Antibody Fv variants against a DUF4178 domain-containing protein

The target was a DUF4178 domain-containing protein from Alteromonadales: MISENFSWTGSIHLKHDSTVYDLHNDYDFIKFSYDVEKSLIVLEWRKGKYDWVKSELPKTLLLSLFNLEHFGFQPRSSERSFNEDDCLSSFGYLSDDEWCEGQFWVDGDPDDSWHWSLEFESGAELIVSAESAFVKVEP

The starting Fv, numbered sequentially along each chain: VH: QITLKESGPTLVKPTQTLTLTCTVSGFSLTGYDVNWIRQPPGKALEWLGVIRLNGRKYYNAAFMSRLTITKDNSKNQVVLTMNNMDPVDTATYYCARLSFGERGEYTEYWGQGTLVTVSS VL: DIQMTQSPSSLSASVGDRVTITCKASQDIFKLLAWYQQKPGKAPKLLIYDASTRATGVPDRFSGSGYGTDFTFTISSLQPEDIATYFCQQYNSYPWTFGQGTKLEIK

The predicted pose of the binder on its target:
């Protein structure tokens, strides 16, 4: 999967235009939207209302995945609160030896065919692959 | 009442594989994460890794080449396997349950710990 | 890795004294910090999480504060049963890391 204008750094950070966005501490995950006709998924984060969040951070981060190849959603644990669904716990890769233990971030050398895994604090997980991805940041 | 209890050998020879079992009670392994943490005698605690409620695992890179954490939700057991033991691995080993705070998981409930001695 | 540095390494105090221990993170950990008490031969006991929130059943004399990289743990009036080693832990980034501990003794 080609990341057109951003990179993942570590398990919770996204770098775009020399700015590093903390998708765990500073942003809440809001929704994903699947457009069947465009084979497009958009993931949306919004700036959190926490005391530590800097006011100058952009309000919205949209991550668009074009020409979707795989999409899976594992629901949260029934024992966890709904409000834990909005907290990204970790980004990582899943390979064809698929059952790579733990996560690893982009600083390694992942195969382009590997799936992305976005795990939320609730235990919910998005598993996705596409031809390319693009980030848009909105004030 | 939430409890965790570590069990396994207390003496291991260098190069052997250590297997420790954490038996939990009072909570479900499908709802909570479990850490493994160790403390060498007189030294600081070291985080080894975690197995999450959904089965996802994260390891400390310092141990990643020889460490495996697995679980069996139906048996209430979390298992630590550590290969190629060395005398420097002598420590008290703890399993511990995490709890979710405002944004992160903190270690709240600890097992009693088990001392593992690695010597010839 | 995020290094956690505690000060002091050891401390002697009298019953009734105010005791203060600090913990410094090598990187911003927001408020994702916990404080533990450990008595000899025992497992650690959680006192404070999210920098300032007391765990259930923890006496009011124990408190925590801080944000970012600099954190403080306070015992407002030292009791005899408070003799232990105290340490902090960050849980912002893997690997999770612990301070080296502060041994608290009675004068």
């Amino acid at each position: 999967m080609i990341s057109e204008n951003f990179s993942w750094t570590g398990s919770i950070h996204l770098k775009h235009d020399s700015t590093v966005y903390d998708l765990h501490n500073d942003y809440d995950f809001i929704k994903f939207s699947y457009d069947v006709e465009k084979s497009l998924i958009v993931l949306e984060w919004r700036k959190g209302k926490y005391d530590w969040v800097k006011s100058e951070l952009p309000k919205t981060l949209l991550l668009s995945l074009f020409n979707l190849e795989h999409f899976g959603f594992q629901p949260r644990s029934s024992e966890r609160s709904f409000n834990e669904d909005d907290c990204l716990s970790s980004f990582g890769y899943l390979s064809d030896d698929e059952w790579c233990e733990g996560q690893f971030w982009v600083d390694g050398d992942p195969d382009d065919s590997w799936h992305w895994s976005l795990e939320f604090e609730s235990g919910a997980e998005l598993i996705v692959s596409a031809e390319s991805a693009f980030v848009k940041v909105e004030p | 009442q939430i409890t965790l209890k570590e069990s396994g050998p207390t003496l291991v020879k260098p190069t052997q594989t250590l297997t420790l079992t954490c038996t939990v009670s009072g909570f479900s392994l499908t709802g909570y994460d479990v850490n493994w943490i160790r403390q060498p005698p007189g030294k600081a605690l070291e985080w080894l890794g975690v197995i999450r409620l959904n089965g996802r695992k994260y390891y400390n890179a310092a141990f990643m080449s020889r460490l495996t954490i697995t679980k069996d939700n139906s048996k209430n057991q979390v298992v630590l396997t550590m290969n190629n033991m060395d005398p420097v691995d002598t420590a008290t080993y703890y399993c511990a349950r995490l709890s979710f705070g405002e944004r992160g998981e903190y270690t709240e409930y600890w097992g009693q710990g088990t001392l593992v001695t690695v010597s010839s | 890795d995020i290094q956690m540095t505690q000060s002091p390494s050891s401390l002697s105090a009298s019953v009734g004294d105010r005791v203060t221990i600090t913990c410094k993170a090598s990187q911003d950990i927001f408020k994702l910090l916990a404080w533990y008490q450990q008595k000899p031969g025992k497992a650690p006991k959680l006192l404070i999480y999210d920098a300032s929130t007391r765990a259930t059943g923890v006496p009011d004399r124990f408190s925590g504060s801080g944000y970012g990289t600099d954190f403080t743990f306070t015992i407002s009036s030292l009791q005899p049963e408070d003799i232990a080693t105290y340490f902090c832990q960050q849980y912002n980034s893997y690997p999770w890391t612990f301070g080296q501990g502060t041994k608290l003794e009675i004068k």

All structures and binding effects here were computed, not measured in a laboratory.

1. The first candidate combined heavy-chain R103->Y with light-chain Y94->Q. The CDR-H3 arginine had formed a salt bridge with target D28, hydrogen-bonded to H24 and Y50, and rested against Y50, W52 and C87. The light-chain tyrosine had only grazed target S90. According to the prediction, the pair made the binder far worse at holding the target. No reliable bound structure emerged, and the two effects could not be separated.

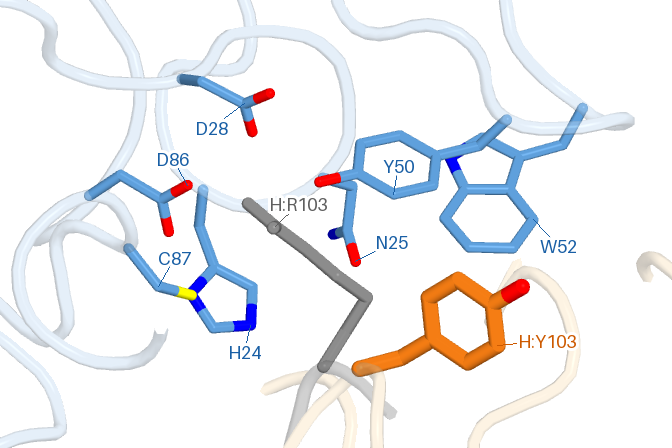
Heavy-chain R103->Y overlaid on the earlier pose, with the old side chain gray, the new one orange, and target residues including D28, Y50 and W52 blue. Only one of the repeated predictions is pictured each time, with dashes for its possible hydrogen bonds; the text counts only contacts that most of the models share.

2. Next came heavy-chain R103->G with light-chain F30->Y. The arginine had paired with target D28, while the CDR-L1 phenylalanine had leaned on target N25 and W52. With both adopted, the target was expected to be held far more weakly. The binder's placement was uncertain. Losing the arginine side chain was a plausible cause, though this candidate did not isolate it.

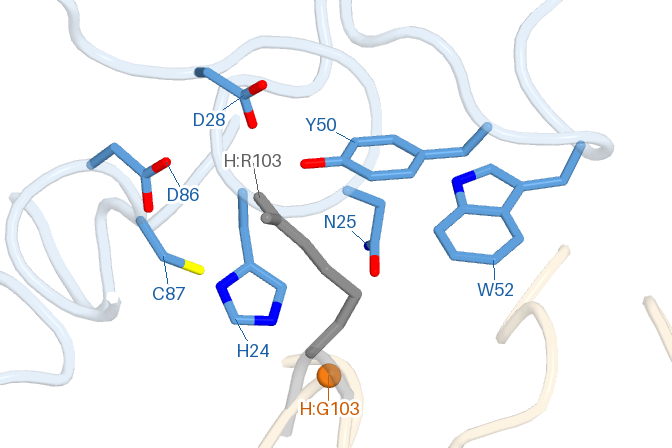
Heavy-chain R103->G near target H24, D28, Y50 and W52.

3. Heavy-chain N54->K replaced a CDR-H2 asparagine that had hydrogen-bonded to target E119 and the backbone of G123. The modelled complex seemed far more loosely bound, with no dependable contacts to inspect. Despite the nearby acid, a long lysine may have fitted poorly where a short amide had sat.

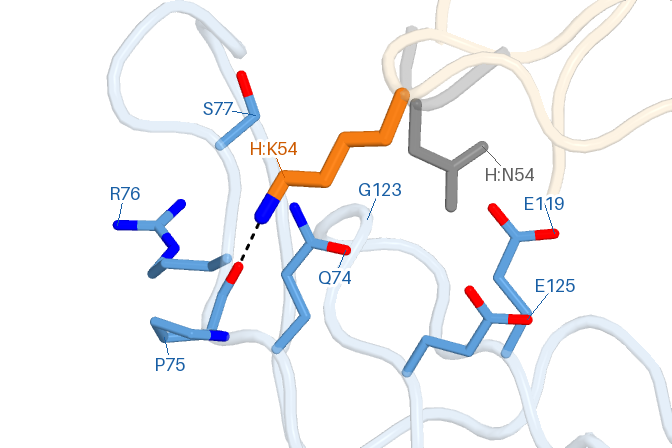
Heavy-chain N54->K near target E119, G123 and E125.

4. This candidate paired heavy-chain R56->Y with light-chain K31->I. The CDR-H2 arginine had lain against target L94 and E119 and formed a salt bridge with E125, and the CDR-L1 lysine had rested on target W52. Predicted affinity went down sharply, and the binding arrangement was unresolved. Removing positive charges against an acidic surface may have hurt, but neither replacement could be blamed individually.

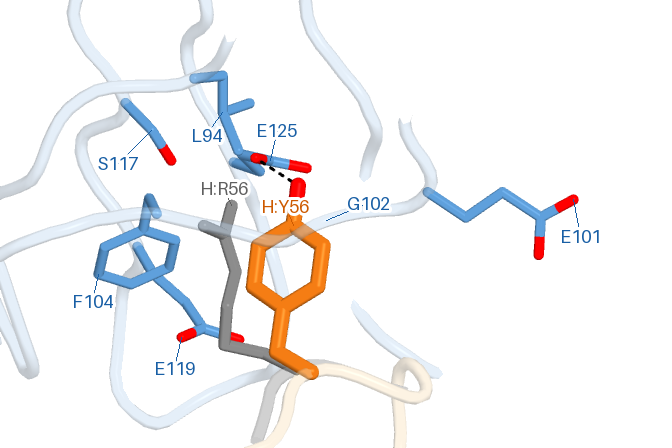
Heavy-chain R56->Y near target L94, E119 and E125.

5. Heavy-chain Y59->D changed a CDR-H2 tyrosine that had only brushed target E101. According to the prediction, it left the binder much worse at holding the target. No trustworthy complex resulted, and so slight a contact did not explain the loss. Repulsion from target E101 or weaker support for the loop were both possibilities.

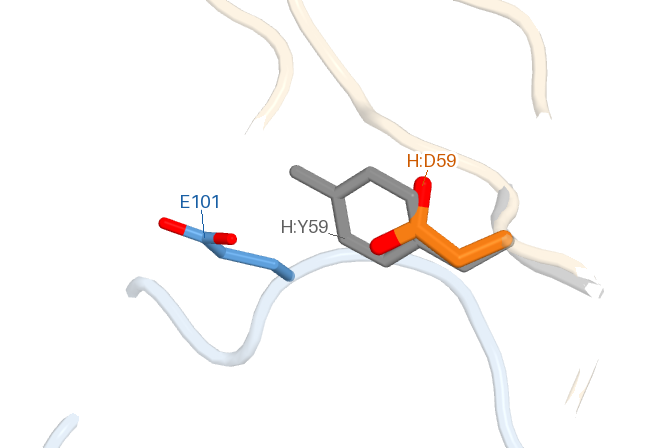
Heavy-chain Y59->D overlaid on the earlier pose beside target E101.

6. Heavy-chain N54->R again replaced the asparagine bonded to target E119 and G123. With it adopted, the target was predicted to be held more weakly than by the running best. The arginine's contacts could not be established. Taken with the lysine result, this suggested that the position did not suit long, positive side chains.

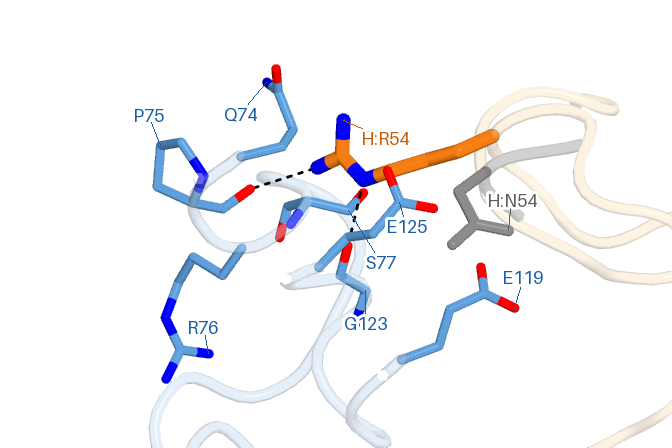
Heavy-chain N54->R near target E119, G123 and E125.

7. Heavy-chain R103->Q changed only the arginine that had engaged target H24, D28, Y50, W52 and C87. The computed complex seemed much more loosely bound, and its geometry was uncertain. Glutamine can donate hydrogen bonds but is shorter and neutral, so the arginine's charge, reach or both probably mattered.

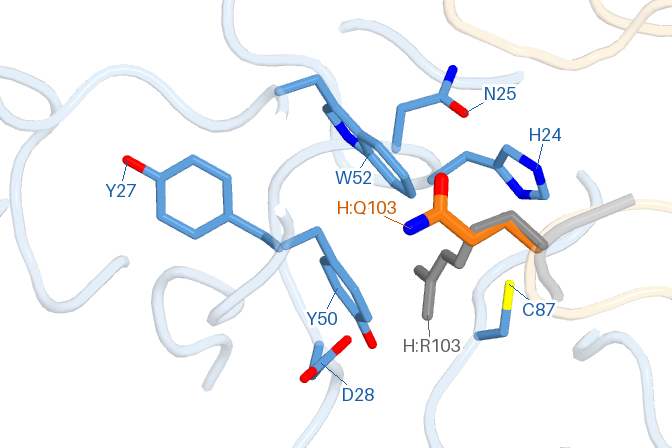
Heavy-chain R103->Q overlaid on the earlier pose near target H24, D28 and Y50.

8. Heavy-chain E105->S replaced a CDR-H3 glutamate that had formed a salt bridge with target R80 while sitting close to target E121. Predicted affinity went up, and this candidate became the running best. The serine hydrogen-bonded to target E121, and heavy-chain R103 gained a salt bridge with target D86. Exchanging repulsion between acids for a hydrogen bond apparently outweighed the lost pairing with target R80.

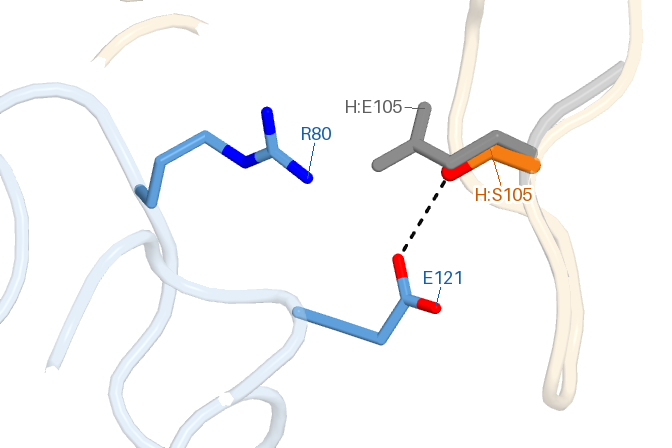
Heavy-chain E105->S near target R80 and E121.

9. With that serine carried forward, heavy-chain G31->N added a side chain in CDR-H1, where the glycine backbone had hydrogen-bonded to target R80. According to the prediction, the binder became worse at holding the target. The asparagine touched and hydrogen-bonded to target E79, but the bond to R80 disappeared, as did the salt bridge from heavy-chain R103 to target D86. The added bulk may have shifted how the loops sat.

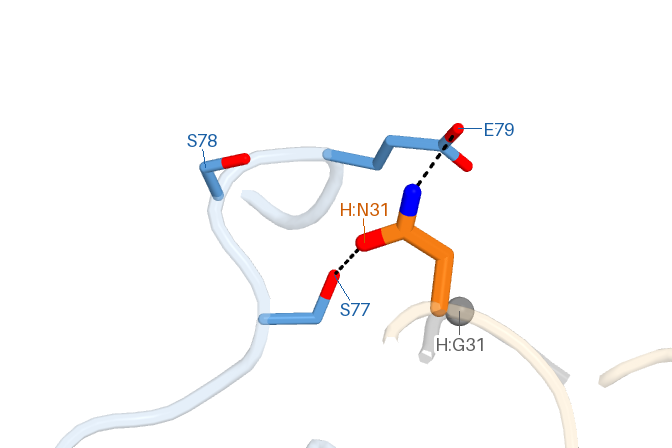
Heavy-chain G31->N near target S77, S78 and E79.

10. Heavy-chain L53->D replaced a CDR-H2 leucine that had nestled against target R80 and G123. With aspartate there, the target was expected to be held far more weakly. The binder could not be placed reliably. Although an acid might have paired with target R80, this spot seemed to prefer leucine's nonpolar bulk, perhaps because burying a charge is costly.

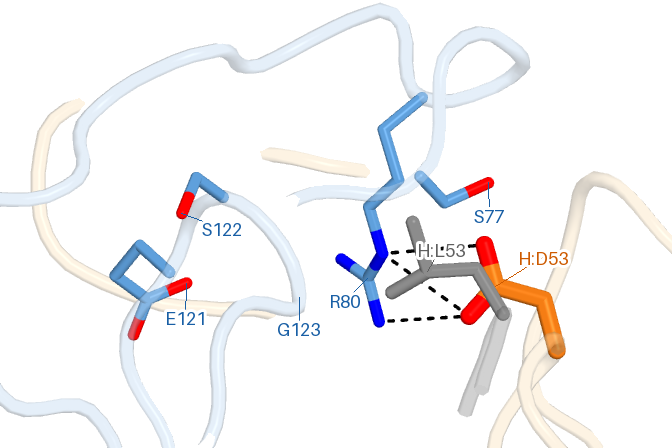
Heavy-chain L53->D near target R80, E121 and G123.

11. Heavy-chain T30->Y and G31->E changed neighbouring CDR-H1 residues whose backbones had hydrogen-bonded to target S77 and R80, respectively. The modelled complex seemed far more loosely bound and had no well-defined arrangement. Crowding or a new acid near target E79 could have been responsible, but each replacement's share was unknown.

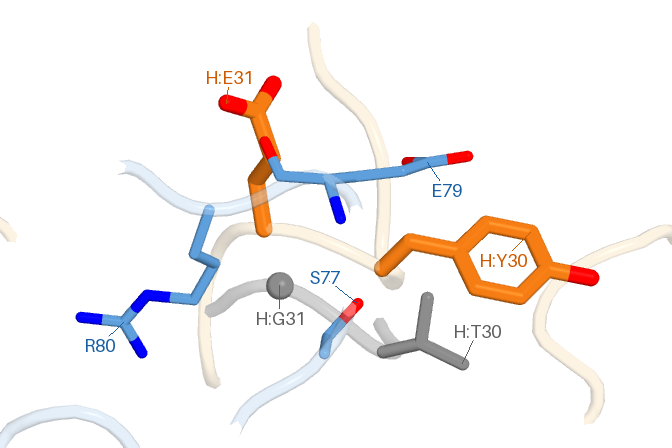
Heavy-chain T30->Y and G31->E near target S77, E79 and R80.

12. Heavy-chain R103->Y was tried alone. In the running best, the arginine had formed salt bridges with target D28 and D86 and hydrogen bonds with H24, Y27 and Y50. Predicted affinity fell steeply, and no credible bound structure emerged. Tyrosine was therefore enough to cause a large predicted loss without the first candidate's light-chain replacement, probably because a neutral ring could not reproduce that charged network.

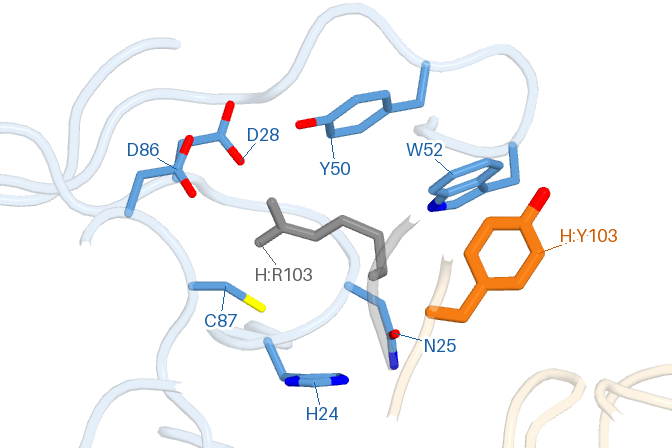
Heavy-chain R103->Y near target D28, Y50, W52 and D86.

13. Heavy-chain Y58->H replaced a CDR-H2 tyrosine that had pressed against target S90 and F104 and hydrogen-bonded to E119. According to the prediction, it made the binder better at holding the target, and it joined the running best. Histidine kept the contacts with target F104 and E119 but lost S90. The smaller ring may have supplied the hydrogen bond with an easier fit, though the contacts alone did not explain the gain.

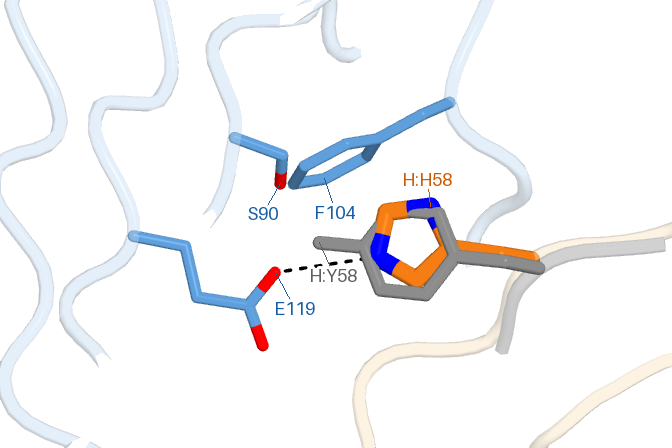
Heavy-chain Y58->H near target S90, F104 and E119.

14. Heavy-chain F100->V shrank a CDR-H3 residue that had rested on target E84 and E121. With valine adopted, the target was predicted to be held about equally tightly, and the running best kept phenylalanine. Valine only skimmed target R80 and E84. Heavy-chain L53 gained contact with target S77, and light-chain Y94 with target S90. Meanwhile, heavy-chain R103 and S105 lost their respective hydrogen bonds to target Y27 and E121, and light-chain F30 lost touch with target D22. These gains and losses may have cancelled out.

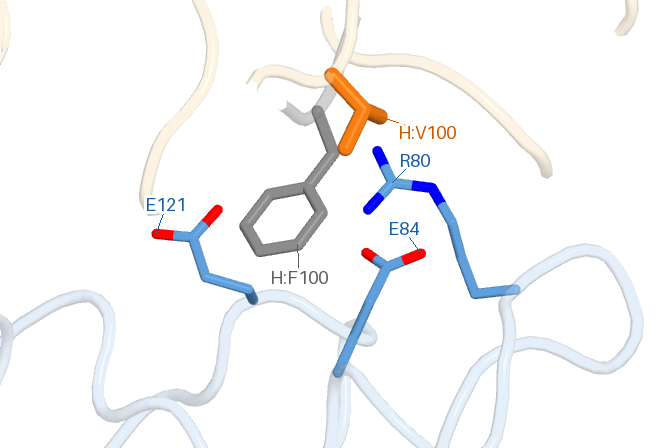
Heavy-chain F100->V near target R80, E84 and E121.

15. Light-chain F30->Y came with light-chain S93->I. The phenylalanine had lain against target D22, N25 and W52, while the CDR-L3 serine had made no lasting contact. The modelled complex seemed more tightly bound, and both replacements entered the running best. Tyrosine kept the ring's contacts, reached target D26, and hydrogen-bonded to D22 and D26. Isoleucine settled against target I12. The added hydroxyl, the new nonpolar contact or both could have produced the gain.

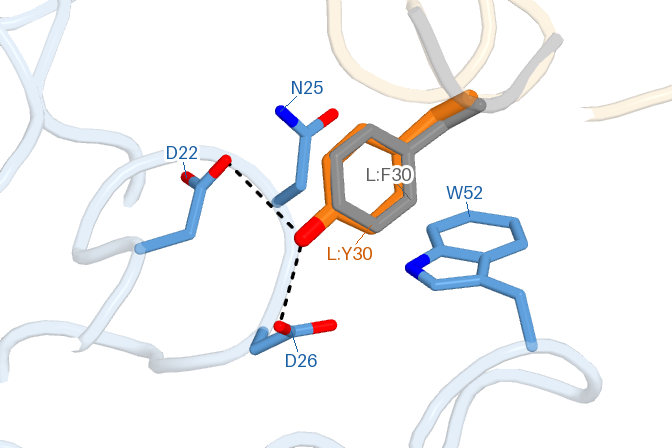
Light-chain F30->Y near target D22, N25, D26 and W52.

16. Heavy-chain H58->Y restored tyrosine where histidine had been hydrogen-bonding to target E119. Predicted affinity went down, so histidine stayed. Tyrosine kept that bond and added close contact with target S90, F104 and E119, while heavy-chain N54 gained a hydrogen bond to target E119. These extra contacts did not explain the decline, but the preference for histidine agreed with candidate 13.

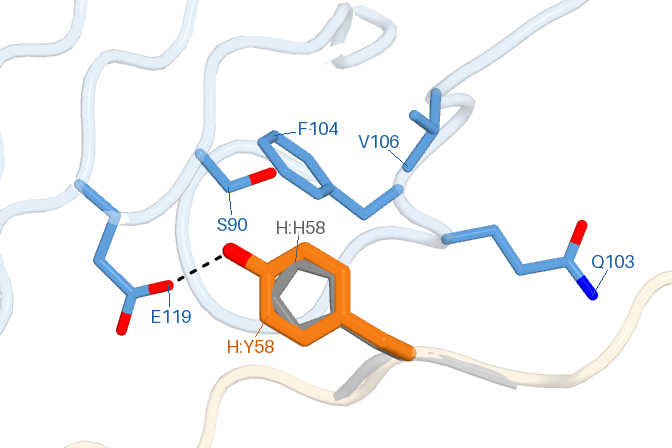
Heavy-chain H58->Y near target S90, F104 and E119.

Candidate 15 was the best overall, carrying heavy-chain E105->S and Y58->H with light-chain F30->Y and S93->I. It was predicted to bind far better than the starting Fv, and its interface was modelled with confidence.

Its sequence: VH: QITLKESGPTLVKPTQTLTLTCTVSGFSLTGYDVNWIRQPPGKALEWLGVIRLNGRKHYNAAFMSRLTITKDNSKNQVVLTMNNMDPVDTATYYCARLSFGERGSYTEYWGQGTLVTVSS VL: DIQMTQSPSSLSASVGDRVTITCKASQDIYKLLAWYQQKPGKAPKLLIYDASTRATGVPDRFSGSGYGTDFTFTISSLQPEDIATYFCQQYNIYPWTFGQGTKLEIK

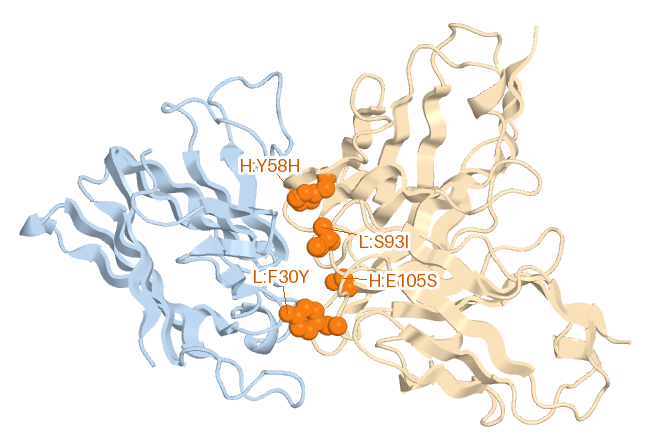
The whole final complex, with the target pale blue, the binder pale orange, and side chains that differ from the start as orange spheres.

Against this largely acidic site, the predictions favored well-placed positive charges and hydrogen-bond donors. In CDR-H3, that meant heavy-chain R103 reaching target D28 and D86 beside Y50 and W52, and a small, neutral heavy-chain S105 next to target E121. In CDR-H2, they favored nonpolar L53, compact polar N54 and histidine over tyrosine at 58. Heavy-chain R52, R56 and K57 paired with target E119, E125 and E101, respectively, though none was varied alone. On the light chain, Y30 facing target D22 and D26 and nonpolar I93 facing target I12 were favored as a pair. Heavy-chain position 100 tolerated either phenylalanine or valine.

The predictions argued against replacing heavy-chain R103, enlarging heavy-chain G31, or placing acids at heavy-chain positions 53, 59 or 105. They also disfavored lysine and arginine at heavy-chain position 54, so a nearby target acid was not reason enough to add a positive charge.